# Minibinder variants against a bacterial glycerophosphoryl diester phosphodiesterase

The target is a bacterial glycerophosphoryl diester phosphodiesterase.

Target sequence: MALKIPKIIGHRGACGYAPENTIESILTAAEMGVEWVELDVMLTKDNVPVIFHDDQLDRTTNGFGNVADATWADLQQLEAGSWFGESFAGAKIPSLEDALDVIIQKNLGLNLEIKPTPGREKETAEVALDVLSRIWDDHSRLLISSFQLVSLETAQEMAPDWYRGLLLWHDDLPPNWADIADYLDVVSVNISQQLATREMVEEIIDMEKAVMVYTVNDAQEARKLRGWGVDTVFTDVPDVIREAMFHVH

Starting binder sequence: SQAERDRAGRRQLVAISINMQANGGVNLDDPEQKRQLAEKLIPKLREKFKDEPAAAEDAIEIARELLQ

Modelled complex:
Amino acid sequence: MALKIPKIIGHRGACGYAPENTIESILTAAEMGVEWVELDVMLTKDNVPVIFHDDQLDRTTNGFGNVADATWADLQQLEAGSWFGESFAGAKIPSLEDALDVIIQKNLGLNLEIKPTPGREKETAEVALDVLSRIWDDHSRLLISSFQLVSLETAQEMAPDWYRGLLLWHDDLPPNWADIADYLDVVSVNISQQLATREMVEEIIDMEKAVMVYTVNDAQEARKLRGWGVDTVFTDVPDVIREAMFHVH
Amino acid sequence: SQAERDRAGRRQLVAISINMQANGGVNLDDPEQKRQLAEKLIPKLREKFKDEPAAAEDAIEIARELLQ
């Protein structure tokens, strides 16, 4: 079955309204009627896949230091909500399995970003795909993405029939990104908003790949990108973007 | 008391961070590595608790206790 990418993906859940990469954010996205969420996965020191974005604990938890130095048991003693708001105090860092259980229960699609700490690019992809292979069954609603060539190569070797997306960032755009996308046989090219020009969108479309843009929180920008043929936007504020996308045709 | 629970929570967080440094290769049986770790942790604790100066000083005291 072909990939059923939606127009709107909730970035790290609905992270404009709930702490990013938490069960609470996933639930908020589901309540807002989002069809898919995007989440980041990395490994703890003891190789537990966890849903987390930064290499450091400091910004989004009551802890500090490198995630790569923390065991799962260490992370379970932290909370990841009070930085966002007191009503979220006590929110936990989810394991990938915890997040998948909720995503499946809420009938959401998933874009999982393989976001390894340095040096863990292959292992992070291996562990994440192993968990997905045991738990996830609707591959028309699963997209594996990464900035890391090694992570995407590993995902391709393990599951060649699964859908993959190449992430590109405006401050580090490889001049041969189009060749990389073809080499990896990705179905989508996921670009930062700052890279999104009409010319680049048209180039990706000409490659017969989906165009996905992150992170779009402005309604006018979402409408412009949709008019250029962008398939999907990632947003922190799904309600604002849904209003923009469905009231302008 | 609430103050006692708060200090116990700060002690747990500092202890977790120290244990993570040992997991990352710091030798806690080596007095010089413990001293270097304390020097690295103190600025991070000041930043983490920058809006609560008394909590910052308490966390620094705890780090010094655990690393002496």
């Amino acid at each position: 079955m072909a990939l059923k990418i939606p127009k709107i993906i909730g970035h790290r859940g609905a992270c404009g309204y709930a702490p990013e990469n938490t069960i609470e954010s996933i639930l908020t996205a589901a309540e807002m009627g989002v069809e898919w969420v995007e989440l980041d996965v990395m490994l703890t020191k003891d190789n537990v896949p966890v849903i987390f974005h930064d290499d450091q604990l400091d910004r989004t938890t009551n802890g500090f230091g490198n995630v790569a130095d923390a065991t799962w048991a260490d992370l379970q003693q932290l909370e990841a909500g009070s930085w966002f708001g007191e009503s979220f105090a006590g929110a936990k860092i989810p394991s990938l399995e915890d997040a998948l259980d909720v995503i499946i229960q809420k009938n959401l699609g998933l874009n999982l970003e393989i976001k390894p700490t340095p040096g863990r690019e292959k292992e992070t992809a291996e562990v994440a795909l192993d968990v997905l292979s045991r738990i996830w069954d609707d591959h028309s609603r699963l997209l594996i993405s990464s900035f890391q060539l090694v992570s995407l190569e590993t995902a391709q070797e393990m599951a060649p029939d699964w859908y993959r997306g190449l992430l590109l960032w405006h401050d580090d755009l490889p001049p041969n990104w189009a060749d990389i996308a073809d080499y990896l046989d990705v179905v989508s090219v996921n670009i930062s908003q700052q890279l999104a020009t009409r010319e680049m969108v048209e180039e990706i479309i000409d490659m017969e790949k989906a165009v996905m843009v992150y992170t779009v929180n402005d309604a006018q920008e979402a409408r412009k990108l949709r008019g250029w043929g962008v398939d999907t936007v990632f947003t922190d504020v799904p309600d604002v973007i849904r209003e923009a996308m469905f009231h302008v045709h | 008391s609430q103050a006692e629970r708060d200090r116990a929570g700060r002690r747990q967080l500092v202890a977790i961070s120290i244990n993570m440094q040992a997991n990352g290769g710091v030798n806690l049986d080596d007095p010089e590595q413990k001293r270097q770790l304390a020097e690295k942790l103190i600025p991070k604790l000041r930043e983490k608790f920058k809006d609560e100066p008394a909590a910052a000083e308490d966390a620094i005291e705890i780090a010094r206790e655990l690393l002496q």

Every structure here is a computed model of binder and target, and every binding outcome is a prediction rather than a measurement.

## 1. I16T/L45I

Problem: How does the starting binder respond to I16T in helix 1 and L45I in helix 2?

Solution: Predicted binding is about the same, so the start remains the running best. The smaller threonine keeps isoleucine's contact with target D74 but loses target Q77. At binder position 45, isoleucine rests against target F64 as leucine does.

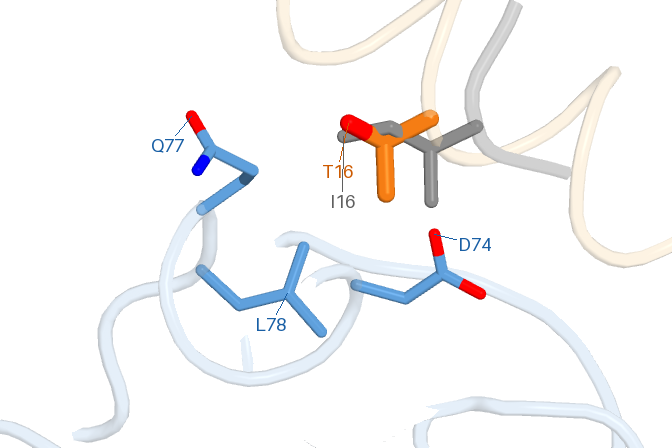
I16T beside target D74, Q77 and L78, with the old side chain gray, the new one orange and target residues blue. Only one of the repeated predictions is pictured each time, with dashes for its possible hydrogen bonds; some don't hold up in repeat predictions, and the text doesn't count them.

## 2. M20H/K44S

Problem: What follows from M20H in helix 1 with K44S in helix 2?

Solution: The variant is predicted to bind more weakly. Binder M20 lies against target L57, G65, D69 and A70, while binder K44 only grazes target Q56 and D58. Polar histidine may replace methionine poorly, but the variant cannot be placed reliably and neither edit is isolated.

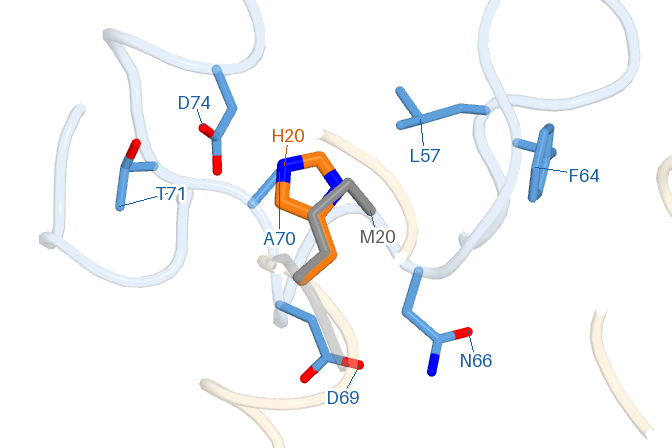
M20H, overlaid on the earlier design's pose, near target L57, D69 and A70.

## 3. L45Y/K48H

Problem: What does L45Y/K48H do in helix 2?

Solution: The pair is predicted to weaken binding. Beforehand, binder L45 touches target F64, and binder K48 meets target N62 and hydrogen-bonds to the target backbone at D58, T61 and G63. Histidine may be too short for those bonds, though the variant's placement is too uncertain to tell.

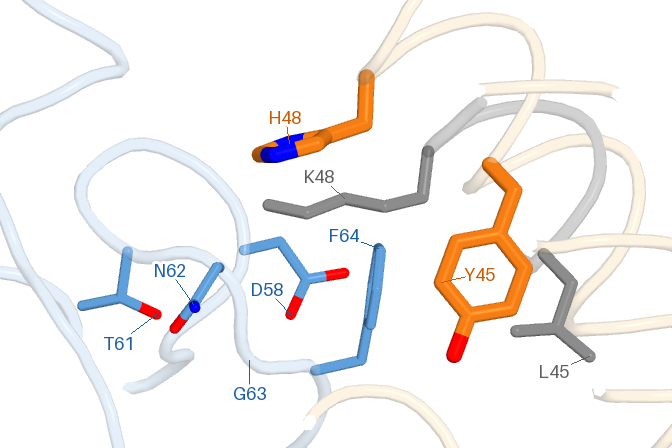
L45Y/K48H with target D58, T61, N62, G63 and F64.

## 4. M20I

Problem: How does M20I fare in helix 1?

Solution: This variant is predicted to bind much more tightly and becomes the running best. Isoleucine keeps methionine's contacts with target G65, D69 and A70 and trades L57 for D74. Its stiffer, branched side chain may seat the helix more snugly.

Elsewhere, binder S17 gains a hydrogen bond to the backbone of target F64, binder K44 forms a salt bridge with target D58, and binder N23 settles against target D69. Backbone hydrogen bonds between binder N23 and target K45, and between binder K48 and target G63, are lost.

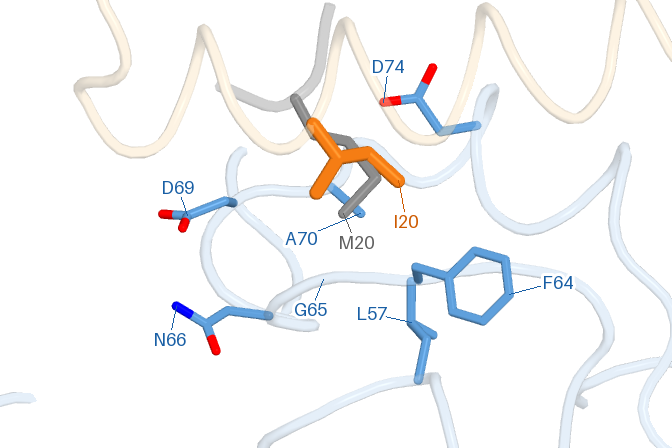
M20I among target L57, G65, D69, A70 and D74.

## 5. G24D

Problem: What happens when G24D adds a charge to helix 1?

Solution: Binding is predicted to weaken sharply. Glycine hardly reaches target D69, whereas aspartate presses against it. Repulsion between the negative charges is the likely cause.

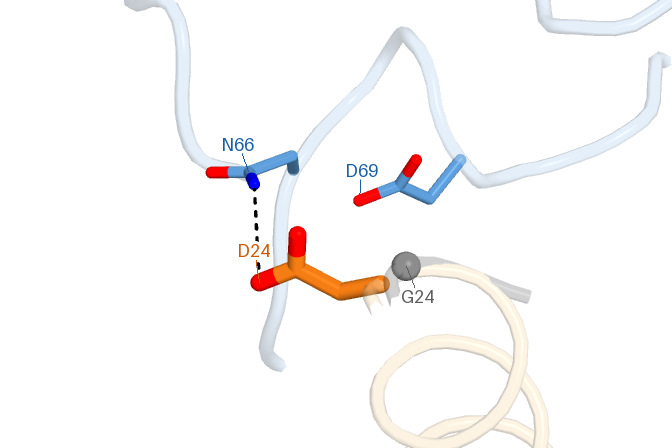
G24D next to target N66 and D69.

## 6. I20V

Problem: What is the effect of shortening a helix 1 side chain with I20V?

Solution: The edit is predicted to weaken binding. Valine still touches target G65, D69 and A70 but no longer reaches D74. It branches like isoleucine, so the missing carbon probably provides useful packing.

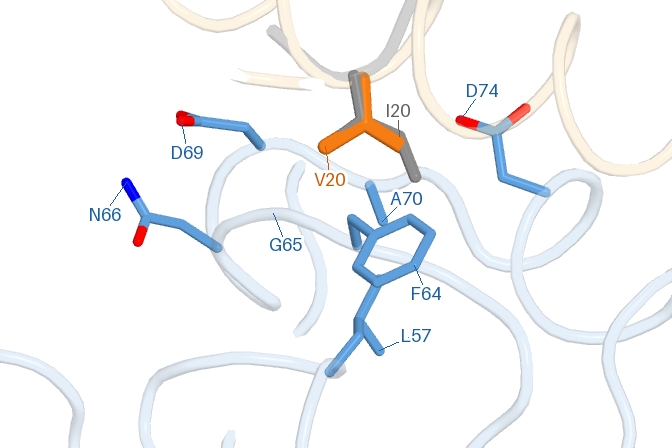
I20V with target G65, D69, A70 and D74.

## 7. S17F/K44Y

Problem: How does S17F/K44Y, adding a ring to each helix, affect the binder?

Solution: It is predicted to bind far more weakly. In the running best, both residues touch target F64, with binder S17 bonding to its backbone and binder K44 pairing with target D58. Phenylalanine has no hydroxyl and tyrosine no positive charge, so both polar links may be lost, but there is no dependable model of the new contacts.

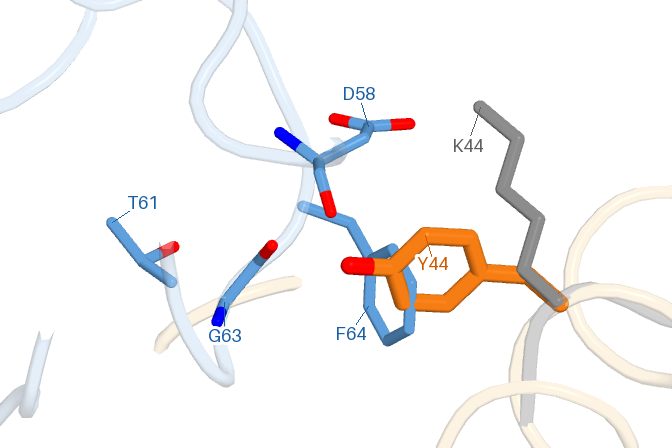
K44Y, superimposed on the earlier design's pose, near target D58, T61, G63 and F64.

## 8. I20V/K48H

Problem: What if I20V in helix 1 comes with K48H in helix 2?

Solution: Together they are predicted to weaken binding greatly. Valine again loses target D74. Histidine touches target N62 but gives up lysine's contact with target F64 and its bonds to the backbone of target D58 and T61. The drop exceeds that for I20V alone, suggesting that lysine's long reach matters too.

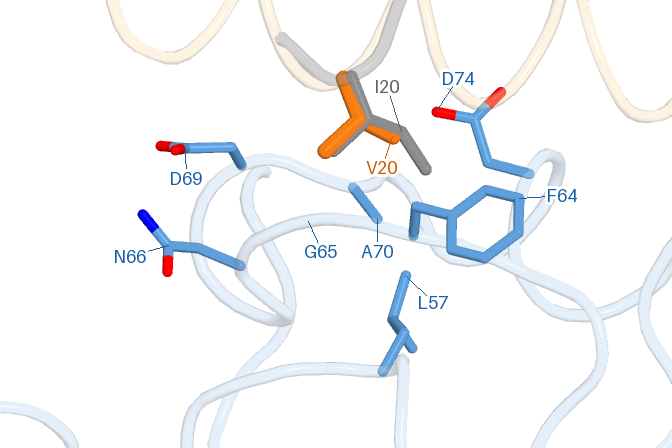
I20V amid target F64, G65, D69, A70 and D74.

## 9. L13A/G24A

Problem: Where does L13A/G24A in helix 1 leave the design?

Solution: It is predicted to bind more tightly, and both edits join the running best. Binder A13 retains leucine's contact with target N62, while binder A24 lays an uncharged methyl against target D69, which glycine only brushes. Binder Q12 and I16 gain packing with target Q77 and L78 respectively, and binder N19 hydrogen-bonds to target D74, although binder N23 stops packing against target D69. Neither edit can be credited alone.

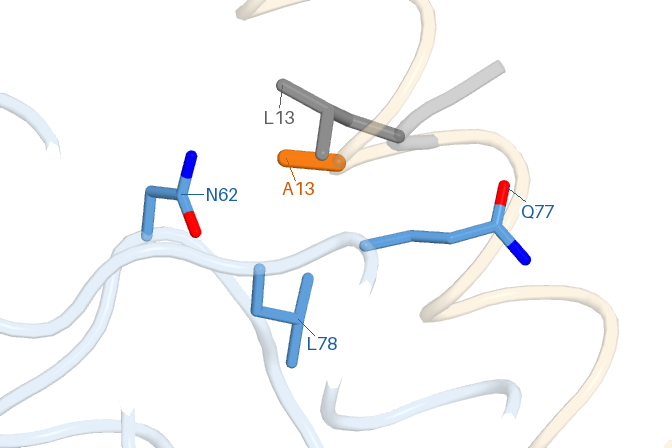
L13A beside target N62, Q77 and L78.

## 10. I16K/K48Y

Problem: What comes of combining I16K in helix 1 with K48Y in helix 2?

Solution: The combination is predicted to bind much more weakly. Binder K16 gains a salt bridge with target D74 but loses target L78. Binder Y48 leaves target D58 and F64 for a patch including target N62, E79, S82 and W83, and binder Q12, A13 and N23 lose contacts. The binder appears to shift, and its new interactions may not repay those it gives up.

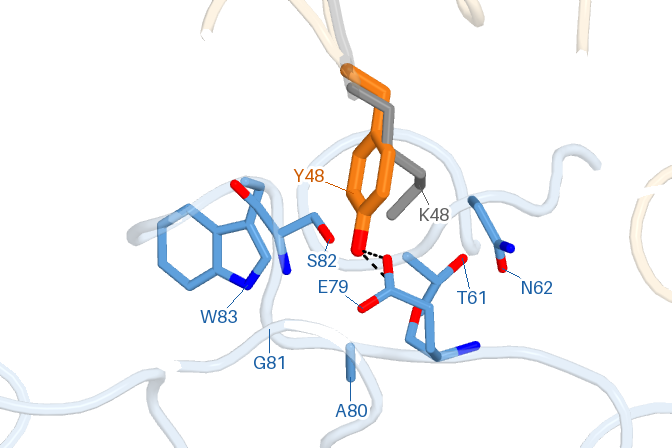
K48Y, with the old binder overlaid on the new pose, near target T61, N62, E79, S82 and W83.

## 11. I16V

Problem: How does the helix 1 edit I16V compare?

Solution: Predicted binding is essentially unchanged, and the running best keeps I16. Valine touches the same target residues, D74, Q77 and L78, so the extra carbon seems dispensable. Binder E52 also approaches the like-charged target E86, with no evident net cost.

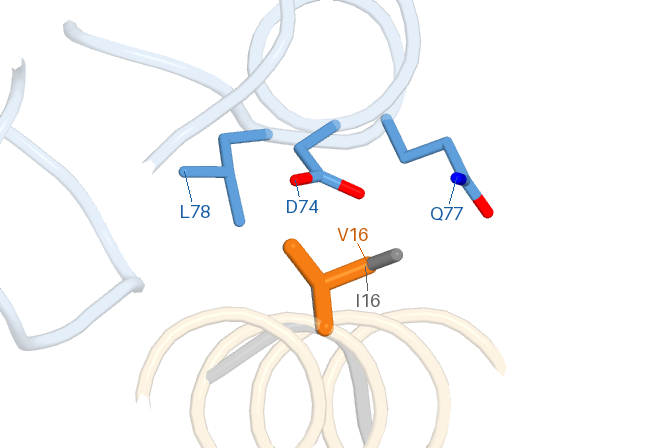
I16V near target D74, Q77 and L78.

## 12. K44Y

Problem: What does K44Y do by itself in helix 2?

Solution: It is predicted to weaken binding. Tyrosine lies against target D58 and F64 but cannot form lysine's salt bridge, and binder K48 loses touch with target F64. A positive charge probably suits this spot better than a ring.

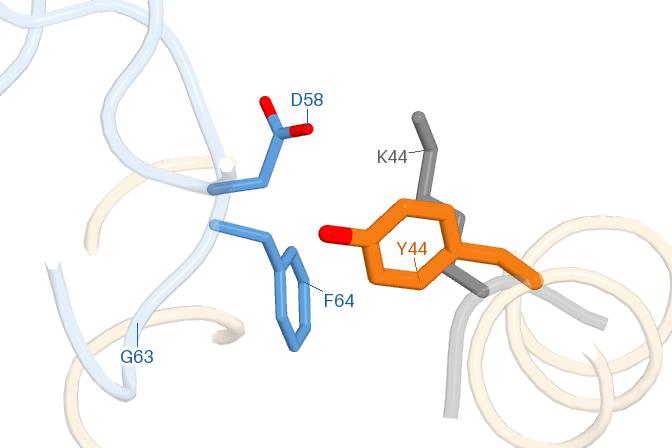
K44Y alongside target D58, G63 and F64.

## 13. I16W

Problem: How does the design respond to I16W in helix 1?

Solution: The variant is predicted to bind far more weakly. Tryptophan keeps target D74 and Q77 but loses L78. Binder N23 regains its backbone hydrogen bond with target K45, yet binder K44 and K48 both come away from target F64. The bulky ring may disturb how both helices sit.

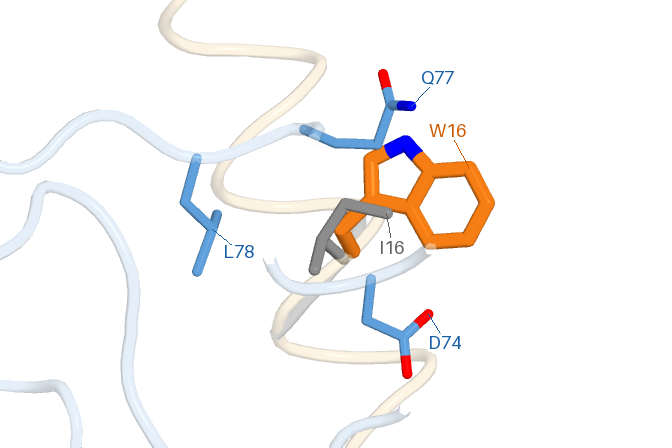
I16W with target D74, Q77 and L78.

## 14. I20L

Problem: What results from moving a side-chain branch in helix 1 with I20L?

Solution: The swap is predicted to weaken binding severely. Leucine holds target A70 and D74 but loses G65 and D69. Binder N19 and N23 lose hydrogen bonds to target D74, and N23 also leaves target K45. Leucine and isoleucine are the same size, which points to shape as the cause.

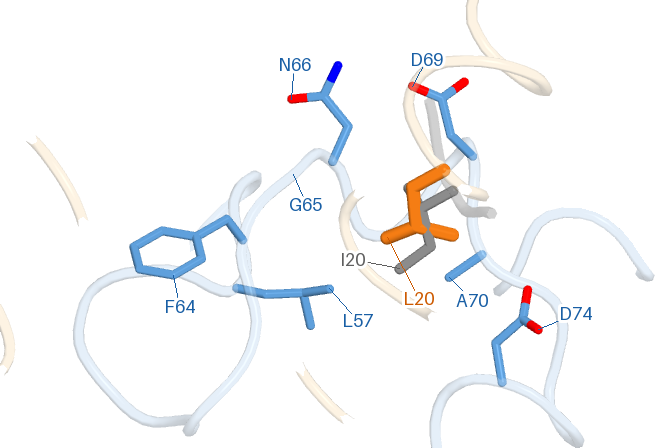
I20L among target G65, D69, A70 and D74.

## 15. I16A/F49Y

Problem: What happens with I16A in helix 1 and F49Y in helix 2?

Solution: The pair is predicted to strengthen binding and is carried forward. Alanine keeps target D74 and Q77 but loses L78. Tyrosine skims target N62, where phenylalanine makes no lasting contact. Binder N23 regains packing with target D69, while binder Q12 loses its packing with target Q77. These small shifts do not clearly explain the gain or show which edit supplies it.

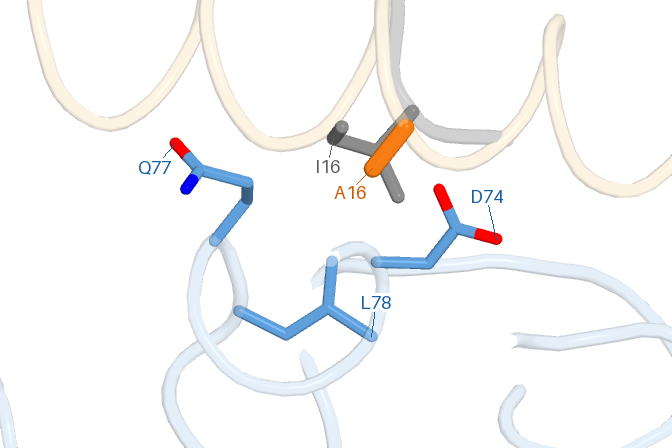
I16A next to target D74, Q77 and L78.

## What does this target want from a binder?

The overall best design carries L13A/I16A/M20I/G24A/F49Y. It is predicted to bind much more tightly than the start, and its interface is modeled with confidence.

Final binder sequence: SQAERDRAGRRQAVAASINIQANAGVNLDDPEQKRQLAEKLIPKLREKYKDEPAAAEDAIEIARELLQ

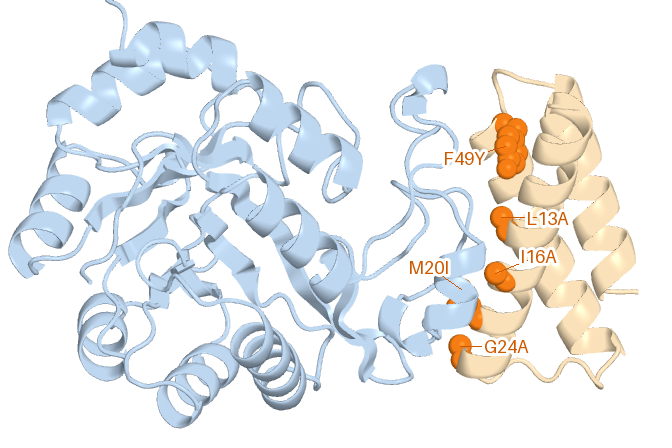
The final complex, with the target pale blue, the binder pale orange and side chains that differ from the start as orange spheres.

On binder helix 1, the predictions most clearly favor isoleucine at position 20, fitted against target G65, D69, A70 and D74. Methionine, valine and leucine all do worse. Alanine is favored at binder positions 13, 16 and 24, though only paired edits support this. Polar side chains complete this face, with binder S17 bonding to the backbone of target F64 and binder N19 and N23 to target D74.

On helix 2, binder L41 and L45 give target F64 a hydrophobic partner. The predictions favor lysine at binder position 44 to pair with target D58, and probably at 48 to reach the backbone of target D58 and T61.

They disfavor tryptophan at binder position 16, a negative charge at 24 and tyrosine at 44. On the less direct evidence of paired edits, they also disfavor rings at binder positions 17, 20, 45 and 48.